Designing a minibinder against an OsmC family protein

The target is an OsmC family protein, or possibly one domain of it. Its site consists of an exposed strand and a largely hydrophobic surface formed by neighbouring strands and helices.

Target sequence: MTGTFGGALEARQIAAGEGRLVSEAVGEIEKEDNVLVVRRIHVTYWLRLPREQRPVAERVHGFHARFCPVYRTISGSVEITTSLEMEDLE

Starting binder, 91 residues: GRRIRFTFDEEADEDDEDGGTITVTVEIEDEDGNVVTIDIGEFPASASEADIAAAARKKLAENVDPEIARLAFVVVVYNMNMHNAFPKLLN

Predicted complex (target, then binder):
């Protein structure tokens, strides 16, 4: 399985390993018909990268979820959002 | 509802770019705002997605109600699939 956000960044020469990409997912659980379900997931990314690469990273952030198999599988039932925070590497 | 926070944090070793570690933590907040923090573990940057997922499943089952553990695991697996930490493990 290809990591969607990080893999797309790497494909565009933005290094995402070595502590440069950190993620946090917050999932919200609700009871529906006496069954616990995950209703919402929000992923926040923190990315350290050269300032000149920020426009590319923003573009990748905008499209990456559509290429994630898990996202495609569950997004019709789970409300999924993402946000990206960037910090200058240099 | 309850909230599950999964954090995937890779720490680089200044002397070894390939020798960084991945720290995985889950926080589970109940409806009253109480938080239980579960340290899934530290893994080599080269660790496989499957190994991290197995550790997460085990730690969650050991520390929280099985029903919640299963839902927390969904969030964990989702985040791992979105994060770049696994391109090296998958390809």
């Amino acid at each position: 399985m290809t990591g969607t956000f990080g893999g797309a960044l790497e494909a565009r020469q933005i290094a995402a390993g070595e502590g440069r990409l950190v993620s946090e997912a917050v999932g919200e659980i609700e009871k529906e018909d006496n069954v616990l379900v995950v209703r919402r997931i929000h992923v926040t990314y923190w990315l350290r990268l050269p300032r000149e690469q920020r426009p590319v990273a923003e573009r990748v952030h905008g499209f990456h979820a559509r290429f994630c198999p898990v996202y495609r599988t569950i997004s019709g039932s789970v409300e999924i959002t993402t946000s990206l925070e960037m910090e200058d590497l240099e | 509802g309850r909230r599950i926070r999964f954090t995937f944090d890779e720490e680089a070793d200044e002397d070894d770019e390939d020798g960084g570690t991945i720290t995985v933590t889950v926080e589970i907040e109940d409806e009253d705002g109480n938080v239980v923090t579960i340290d899934i573990g530290e893994f080599p940057a080269s660790a496989s997605e499957a190994d991290i997922a197995a550790a997460a499943r085990k730690k969650l089952a050991e520390n929280v109600d099985p029903e919640i553990a299963r839902l927390a695991f969904v969030v964990v697996v989702y985040n791992m699939n979105m994060h770049n930490a696994f391109p090296k493990l998958l390809n």

The binder's first strand pairs with the target between Ser23 and Ile29, while its second helix lies on the surface alongside. All structures and binding effects here are computational predictions, with no experimental measurement behind them. Every replacement is made in the binder, and each variant is compared with the running best, initially the starting design.

1. Is F8Y likely to harm binding? Result: No, it is predicted to be about neutral. Either residue at this binder strand position forms a backbone hydrogen bond with target Ser23. That bond does not involve the ring, which may explain why an added hydroxyl matters little. The starting design stays.

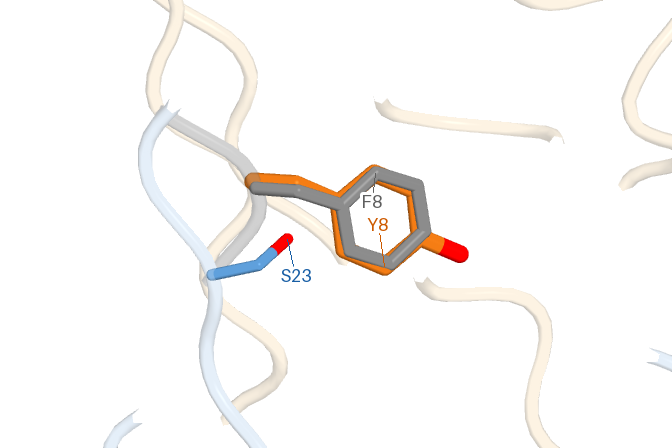
F8Y beside target Ser23, with the old side chain in gray, the new one in orange and the target in blue. Only one of the repeated predictions is pictured each time, with dashes for its possible hydrogen bonds; a bond that most other predictions lack is treated as absent in the text.

2. Briefly, how does T7H affect binding? Result: No appreciable effect is predicted. Binder Thr7, in the first strand, only grazes target Ser23 and Glu24. Histidine gains a hydrogen bond to that glutamate, but binder Ala12 loses contact with target Glu18, perhaps offsetting the gain. Thr7 is retained.

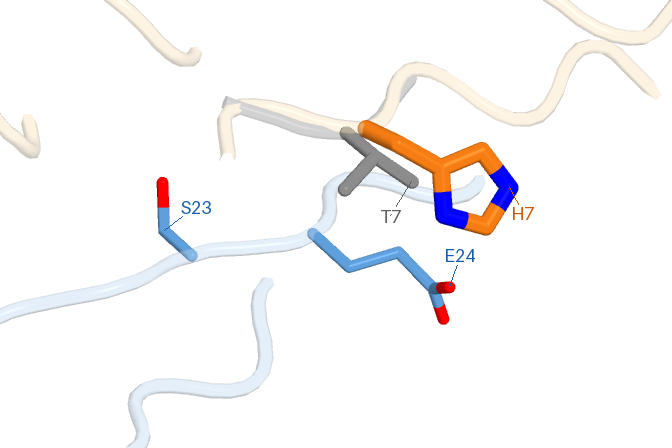
T7H with target Ser23 and Glu24.

3. What does Y78F do to the interaction with the target? Result: It greatly tightens the predicted interaction. Either ring reaches from the binder's second helix to target Ile41, Val43, Val70, Tyr71, Ile74 and Ile80. These unchanged partners do not explain the gain, nor does binder Asp9 leaving target Val22. Plausibly, phenylalanine avoids the cost of burying a hydroxyl in a hydrophobic pocket. This variant becomes the running best.

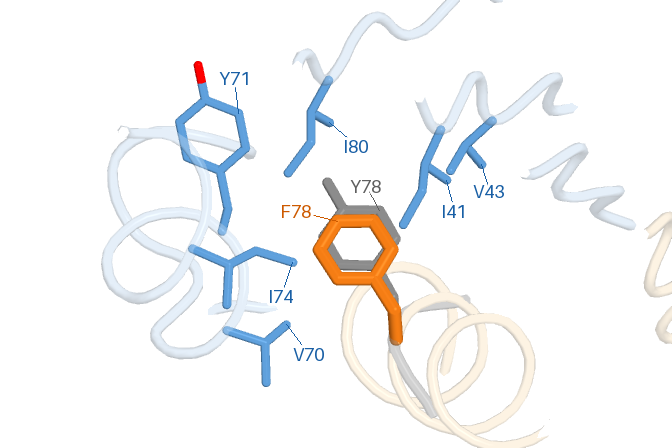
Y78F among target Ile41, Val43, Val70, Tyr71, Ile74 and Ile80.

4. Is the M82E variant worse at binding than the running best? Result: Yes, it is predicted to be far worse. Binder Met82, in the second helix, rests against target Ala65, Cys68, Val70 and Tyr71 and shares a backbone hydrogen bond with target Phe5. Glutamate holds no lasting contact, and binder His83 loses target Gly6 and Leu21, although new contacts form at the target's N-terminus. A charge probably suits this mostly nonpolar patch poorly. Met82 stays.

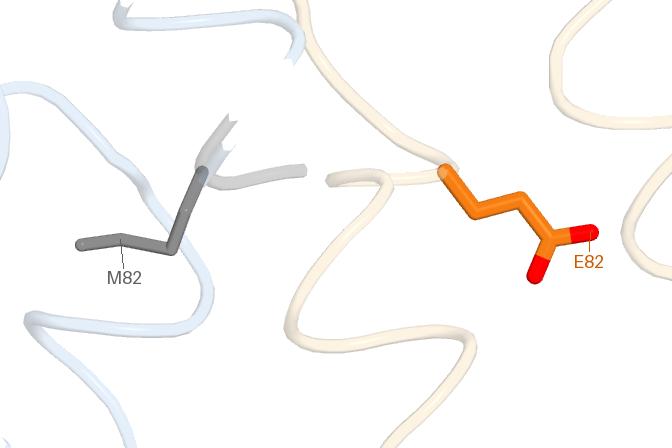
M82E, with the old binder laid onto the new pose.

5. Is R5P likely to harm binding? Result: Yes, a large loss is predicted. Binder Arg5 lies against target Val26 and forms a salt bridge with target Glu24, and proline does neither. The pose shifts, and binder Arg2 and Ile4 lose their backbone bonds to target Ile29 and Gly27, while binder Thr25 and Glu27 pair with the target strand instead. Proline's constrained backbone and missing amide hydrogen probably disrupt the first strand. Arg5 is kept.

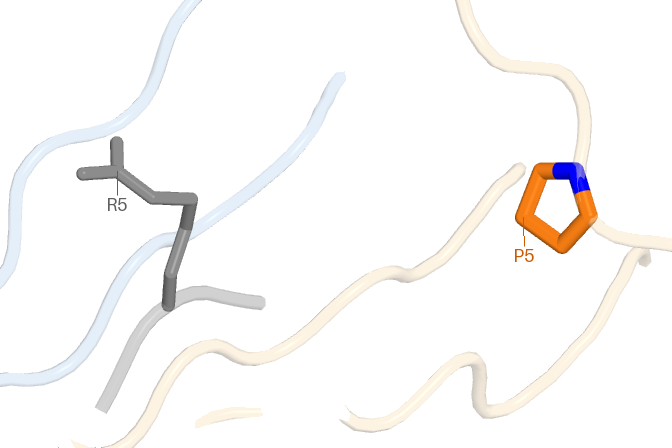
R5P, with the earlier binder superimposed on the new pose.

6. Briefly, how do R3M, E17S and L71F together affect binding? Result: They severely impair predicted binding. Beforehand, the binder's strand residue Arg3 skims the target, its loop residue Glu17 has no stable partner, and its helix residue Leu71 nestles among target Ile29, Leu36, Val37 and Val38. The variant cannot be placed reliably on the target. Crowding by the larger ring is one possibility, but no replacement can be singled out. None is carried forward.

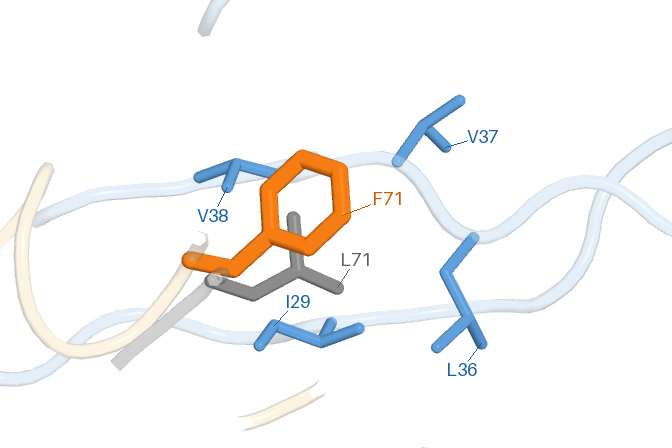
L71F with target Ile29, Leu36, Val37 and Val38.

7. What do F6R, E17R and N81W do to the interaction? Result: They loosen it in the prediction. The binder adopts a different pose, in which strand position 6 loses its backbone bond to target Ala25 and loop position 17 still lacks a steady partner. In the binder helix, Trp81 touches target Cys68 and Val70, where asparagine reached only Val70. Lost strand pairing may outweigh that extra packing, though the individual effects are unresolved. The running best stands.

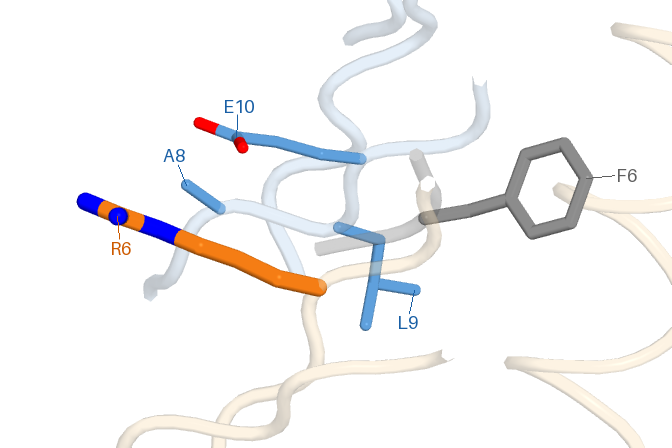
F6R near target Ala8, Leu9 and Glu10, with the old binder laid onto the new pose.

8. Is the variant with N79P and K88A worse at binding than the running best? Result: Yes, it is computed to be much worse. In the binder's second helix, Asn79 hydrogen-bonds to target Ser23 and touches target Ala25, whereas Lys88 has no persistent contact. No dependable pose emerges for the variant. Proline is the likelier cause, since it removes a hydrogen-bonding side chain and tends to break helices, but it is not tested alone. Both replacements are dropped.

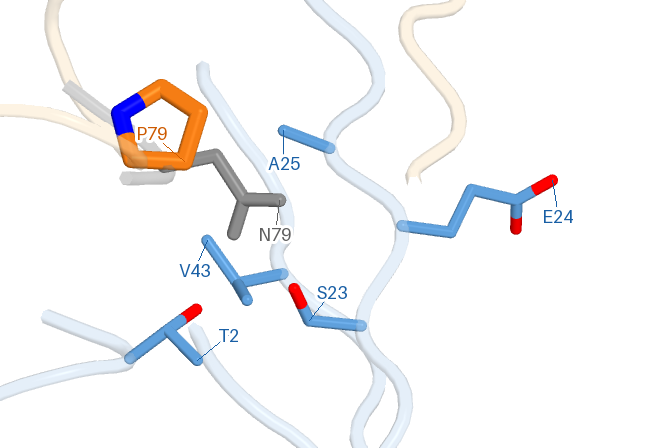
N79P with target Thr2, Ser23, Glu24, Ala25 and Val43.

9. Is R2Q likely to harm binding? Result: No, the expected effect is neutral. In the loop before the binder's first strand, glutamine preserves arginine's backbone bond to target Ile29, suggesting that the positive charge is dispensable. Binder Asp9 regains contact with target Val22, without evident benefit. Arg2 remains.

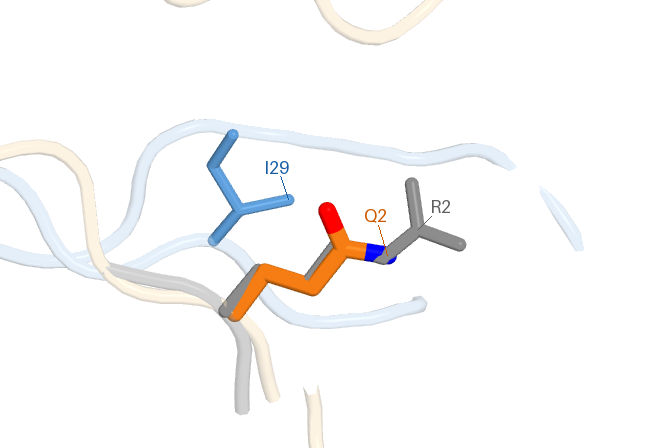
R2Q beside target Ile29.

10. Briefly, how do E67D and A85S affect binding? Result: Predicted binding is about the same. Both sit in the binder's second helix. Glu67 rests on target Leu36, which the shorter aspartate hardly reaches. Binder Ala85 lies against target Gly6, whereas serine only brushes target Ala16. Both original contacts appear to contribute little, and neither replacement is kept.

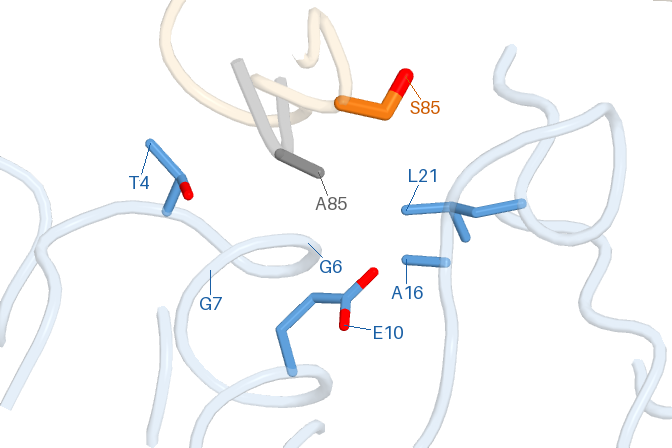
A85S with target Thr4, Gly6, Gly7, Glu10, Ala16 and Leu21.

11. What do F8A and E67R do to the interaction? Result: They are predicted to loosen it. Binder strand position 8 trades its backbone bond to target Ser23 for glancing contact with Val22 and Ser23. In the binder helix, Arg67 scarcely reaches target Leu36, and Val75 loses target Val38. Alanine favors strands less than aromatic residues do, which could weaken the pairing, although arginine may share responsibility. The running best is unchanged.

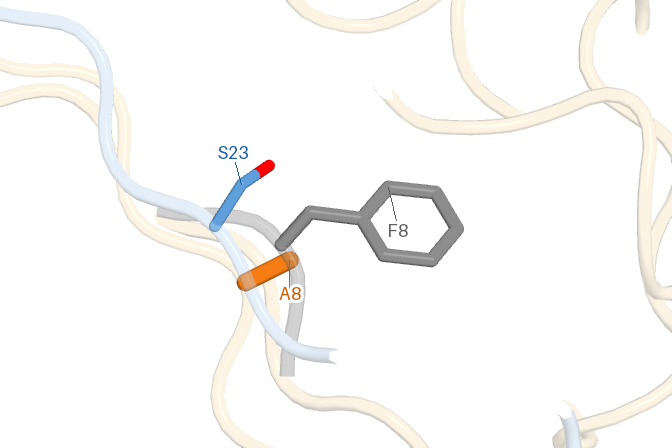
F8A beside target Ser23.

12. Is the variant with F6V, E10L and V74F worse at binding than the running best? Result: No, it is predicted to be better. In the binder helix, Val74 has no steady contact, but phenylalanine reaches target Val38 and Ile74. In the binder strand, Val6 keeps the backbone bond to target Ala25, while position 10 exchanges contacts with target Glu18 and Gly19 for a backbone bond to target Leu21. The pose shifts: binder Asp9 gains a salt bridge with target Arg20, and binder Val75 loses its packing against target Ala25 and Gly27. Added hydrophobic burial and longer strand pairing may both help. All three replacements enter the running best.

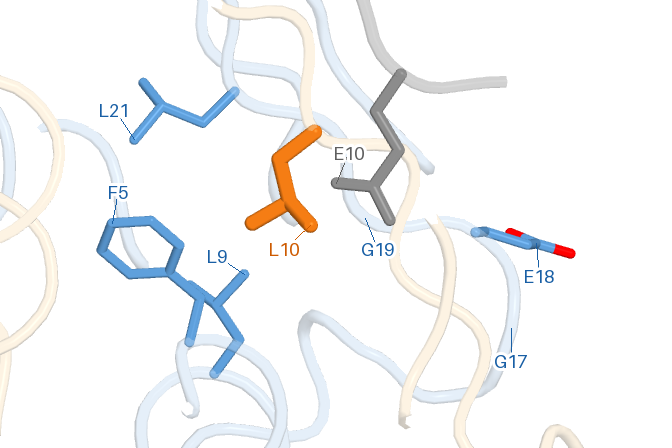
E10L with target Phe5, Leu9, Gly17, Glu18, Gly19 and Leu21.

13. Is E67D alone likely to harm binding? Result: No, it is modelled as neutral. Shortening this binder helix residue removes its contact with target Leu36, and binder Ile22 and Asn84 lose target Phe5. As in variant 10, the Leu36 contact at this position seems expendable. Glu67 stays.

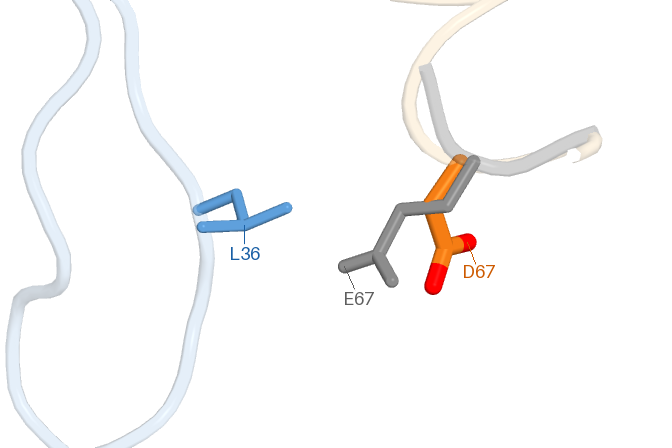
E67D beside target Leu36.

14. Briefly, how do A12I, E67W and F78L affect binding? Result: They are predicted to impair it greatly. Binder strand position 12 gives up a backbone bond to target Gly19 and leans on target Gly17 and Glu18. In the binder helix, Trp67 loses target Leu36, while Leu78 keeps target Ile41, Val70 and Ile74, loses Ile80 and picks up Met1. The pose shifts, and the salt bridge from binder Glu11 to target Arg20 disappears. Leucine may fill the pocket less well than phenylalanine, but its effect is not isolated. None is retained.

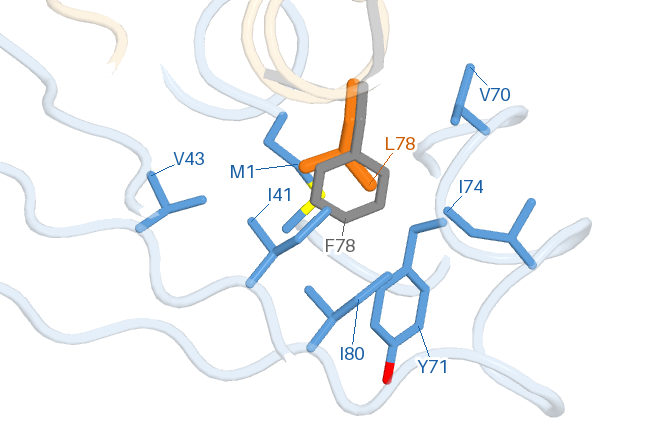
F78L among target Met1, Ile41, Val43, Val70, Tyr71, Ile74 and Ile80.

15. What does A12S do to the interaction? Result: Nothing notable; the predicted interaction holds. Serine keeps the binder strand's backbone bond to target Gly19 and adds packing there. Meanwhile, binder Glu11 loses its salt bridge to target Arg20, and binder Ile22 and His83 leave target Phe5. These changes may be small or may cancel. Ala12 stays.

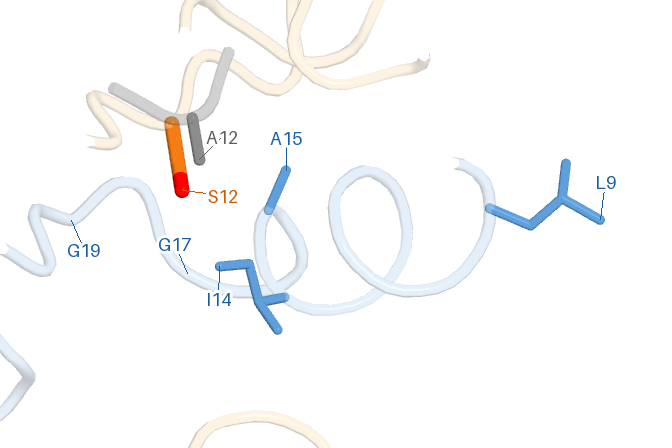
A12S with target Leu9, Ile14, Ala15, Gly17 and Gly19.

16. Is the variant with L10E and V75M worse at binding than the running best? Result: No, its computed binding is better. Binder Val75 only grazes target Ala25 and Val38, whereas methionine extends from the helix to settle against target Ala25, Gly27, Val38 and Ile41. The restored binder Glu10 keeps the strand's backbone bond to target Leu21. Binder Phe78 regains target Val43, although binder Asn79 loses a hydrogen bond to target Ser23. Fuller packing by methionine is a plausible explanation, but neither replacement is tested alone. Both are kept.

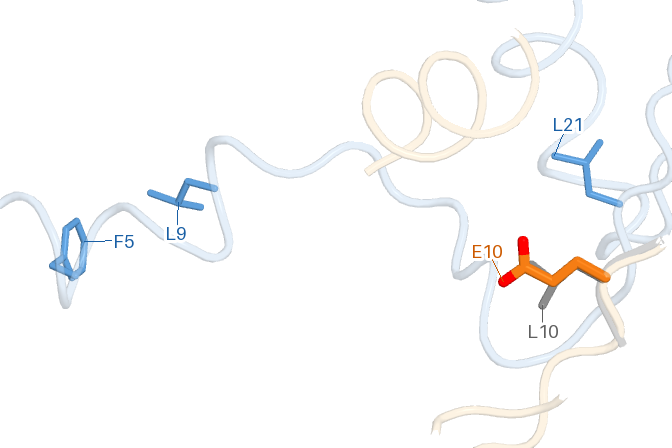
L10E with target Phe5, Leu9 and Leu21.

Variant 16 is the best design overall. It differs from the start by F6V, V74F, V75M and Y78F, is predicted to bind far better, and has a confidently modelled interface.

Final sequence: GRRIRVTFDEEADEDDEDGGTITVTVEIEDEDGNVVTIDIGEFPASASEADIAAAARKKLAENVDPEIARLAFFMVVFNMNMHNAFPKLLN

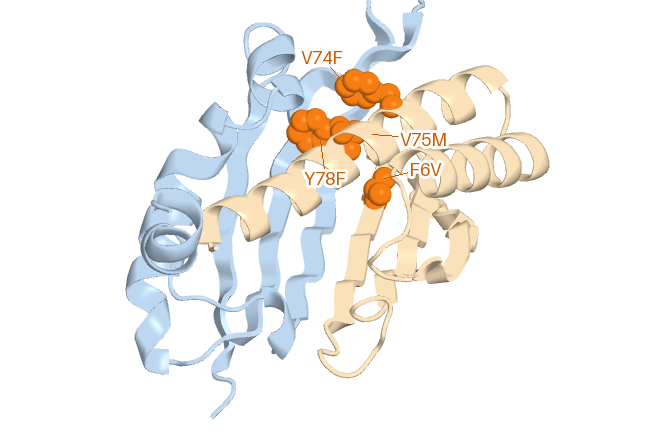
The whole final complex, with the target in pale blue, the binder in pale orange and side chains that differ from the start as orange spheres.

The predictions favor a binder that pairs a strand with the target from Gly19 to Ile29, through the backbones of binder positions 2, 4, 6, 8, 10 and 12. These allow some variety: arginine or glutamine at 2, phenylalanine or valine at 6, phenylalanine or tyrosine at 8, glutamate or leucine at 10, and alanine or serine at 12. Between them, complementary charges join binder Arg5 to target Glu24, and binder Asp9 and Glu11 to target Arg20.

On the binder helix, the clearest preference is phenylalanine over tyrosine at 78. The favored design surrounds it with hydrophobic Leu71, Phe74, Met75 and Met82, while its polar Asn79 and His83 hydrogen-bond to target Ser23. Binder Phe86, Leu89 and Leu90 cover the target helix around Val60, though no variant tests them.

The predictions argue against a negative charge at binder position 82 and proline in the pairing strand. Less certainly, because the evidence comes from combined replacements, they also disfavor proline at 79, arginine at 6, alanine at 8, a bulky ring at 71 and leucine at 78.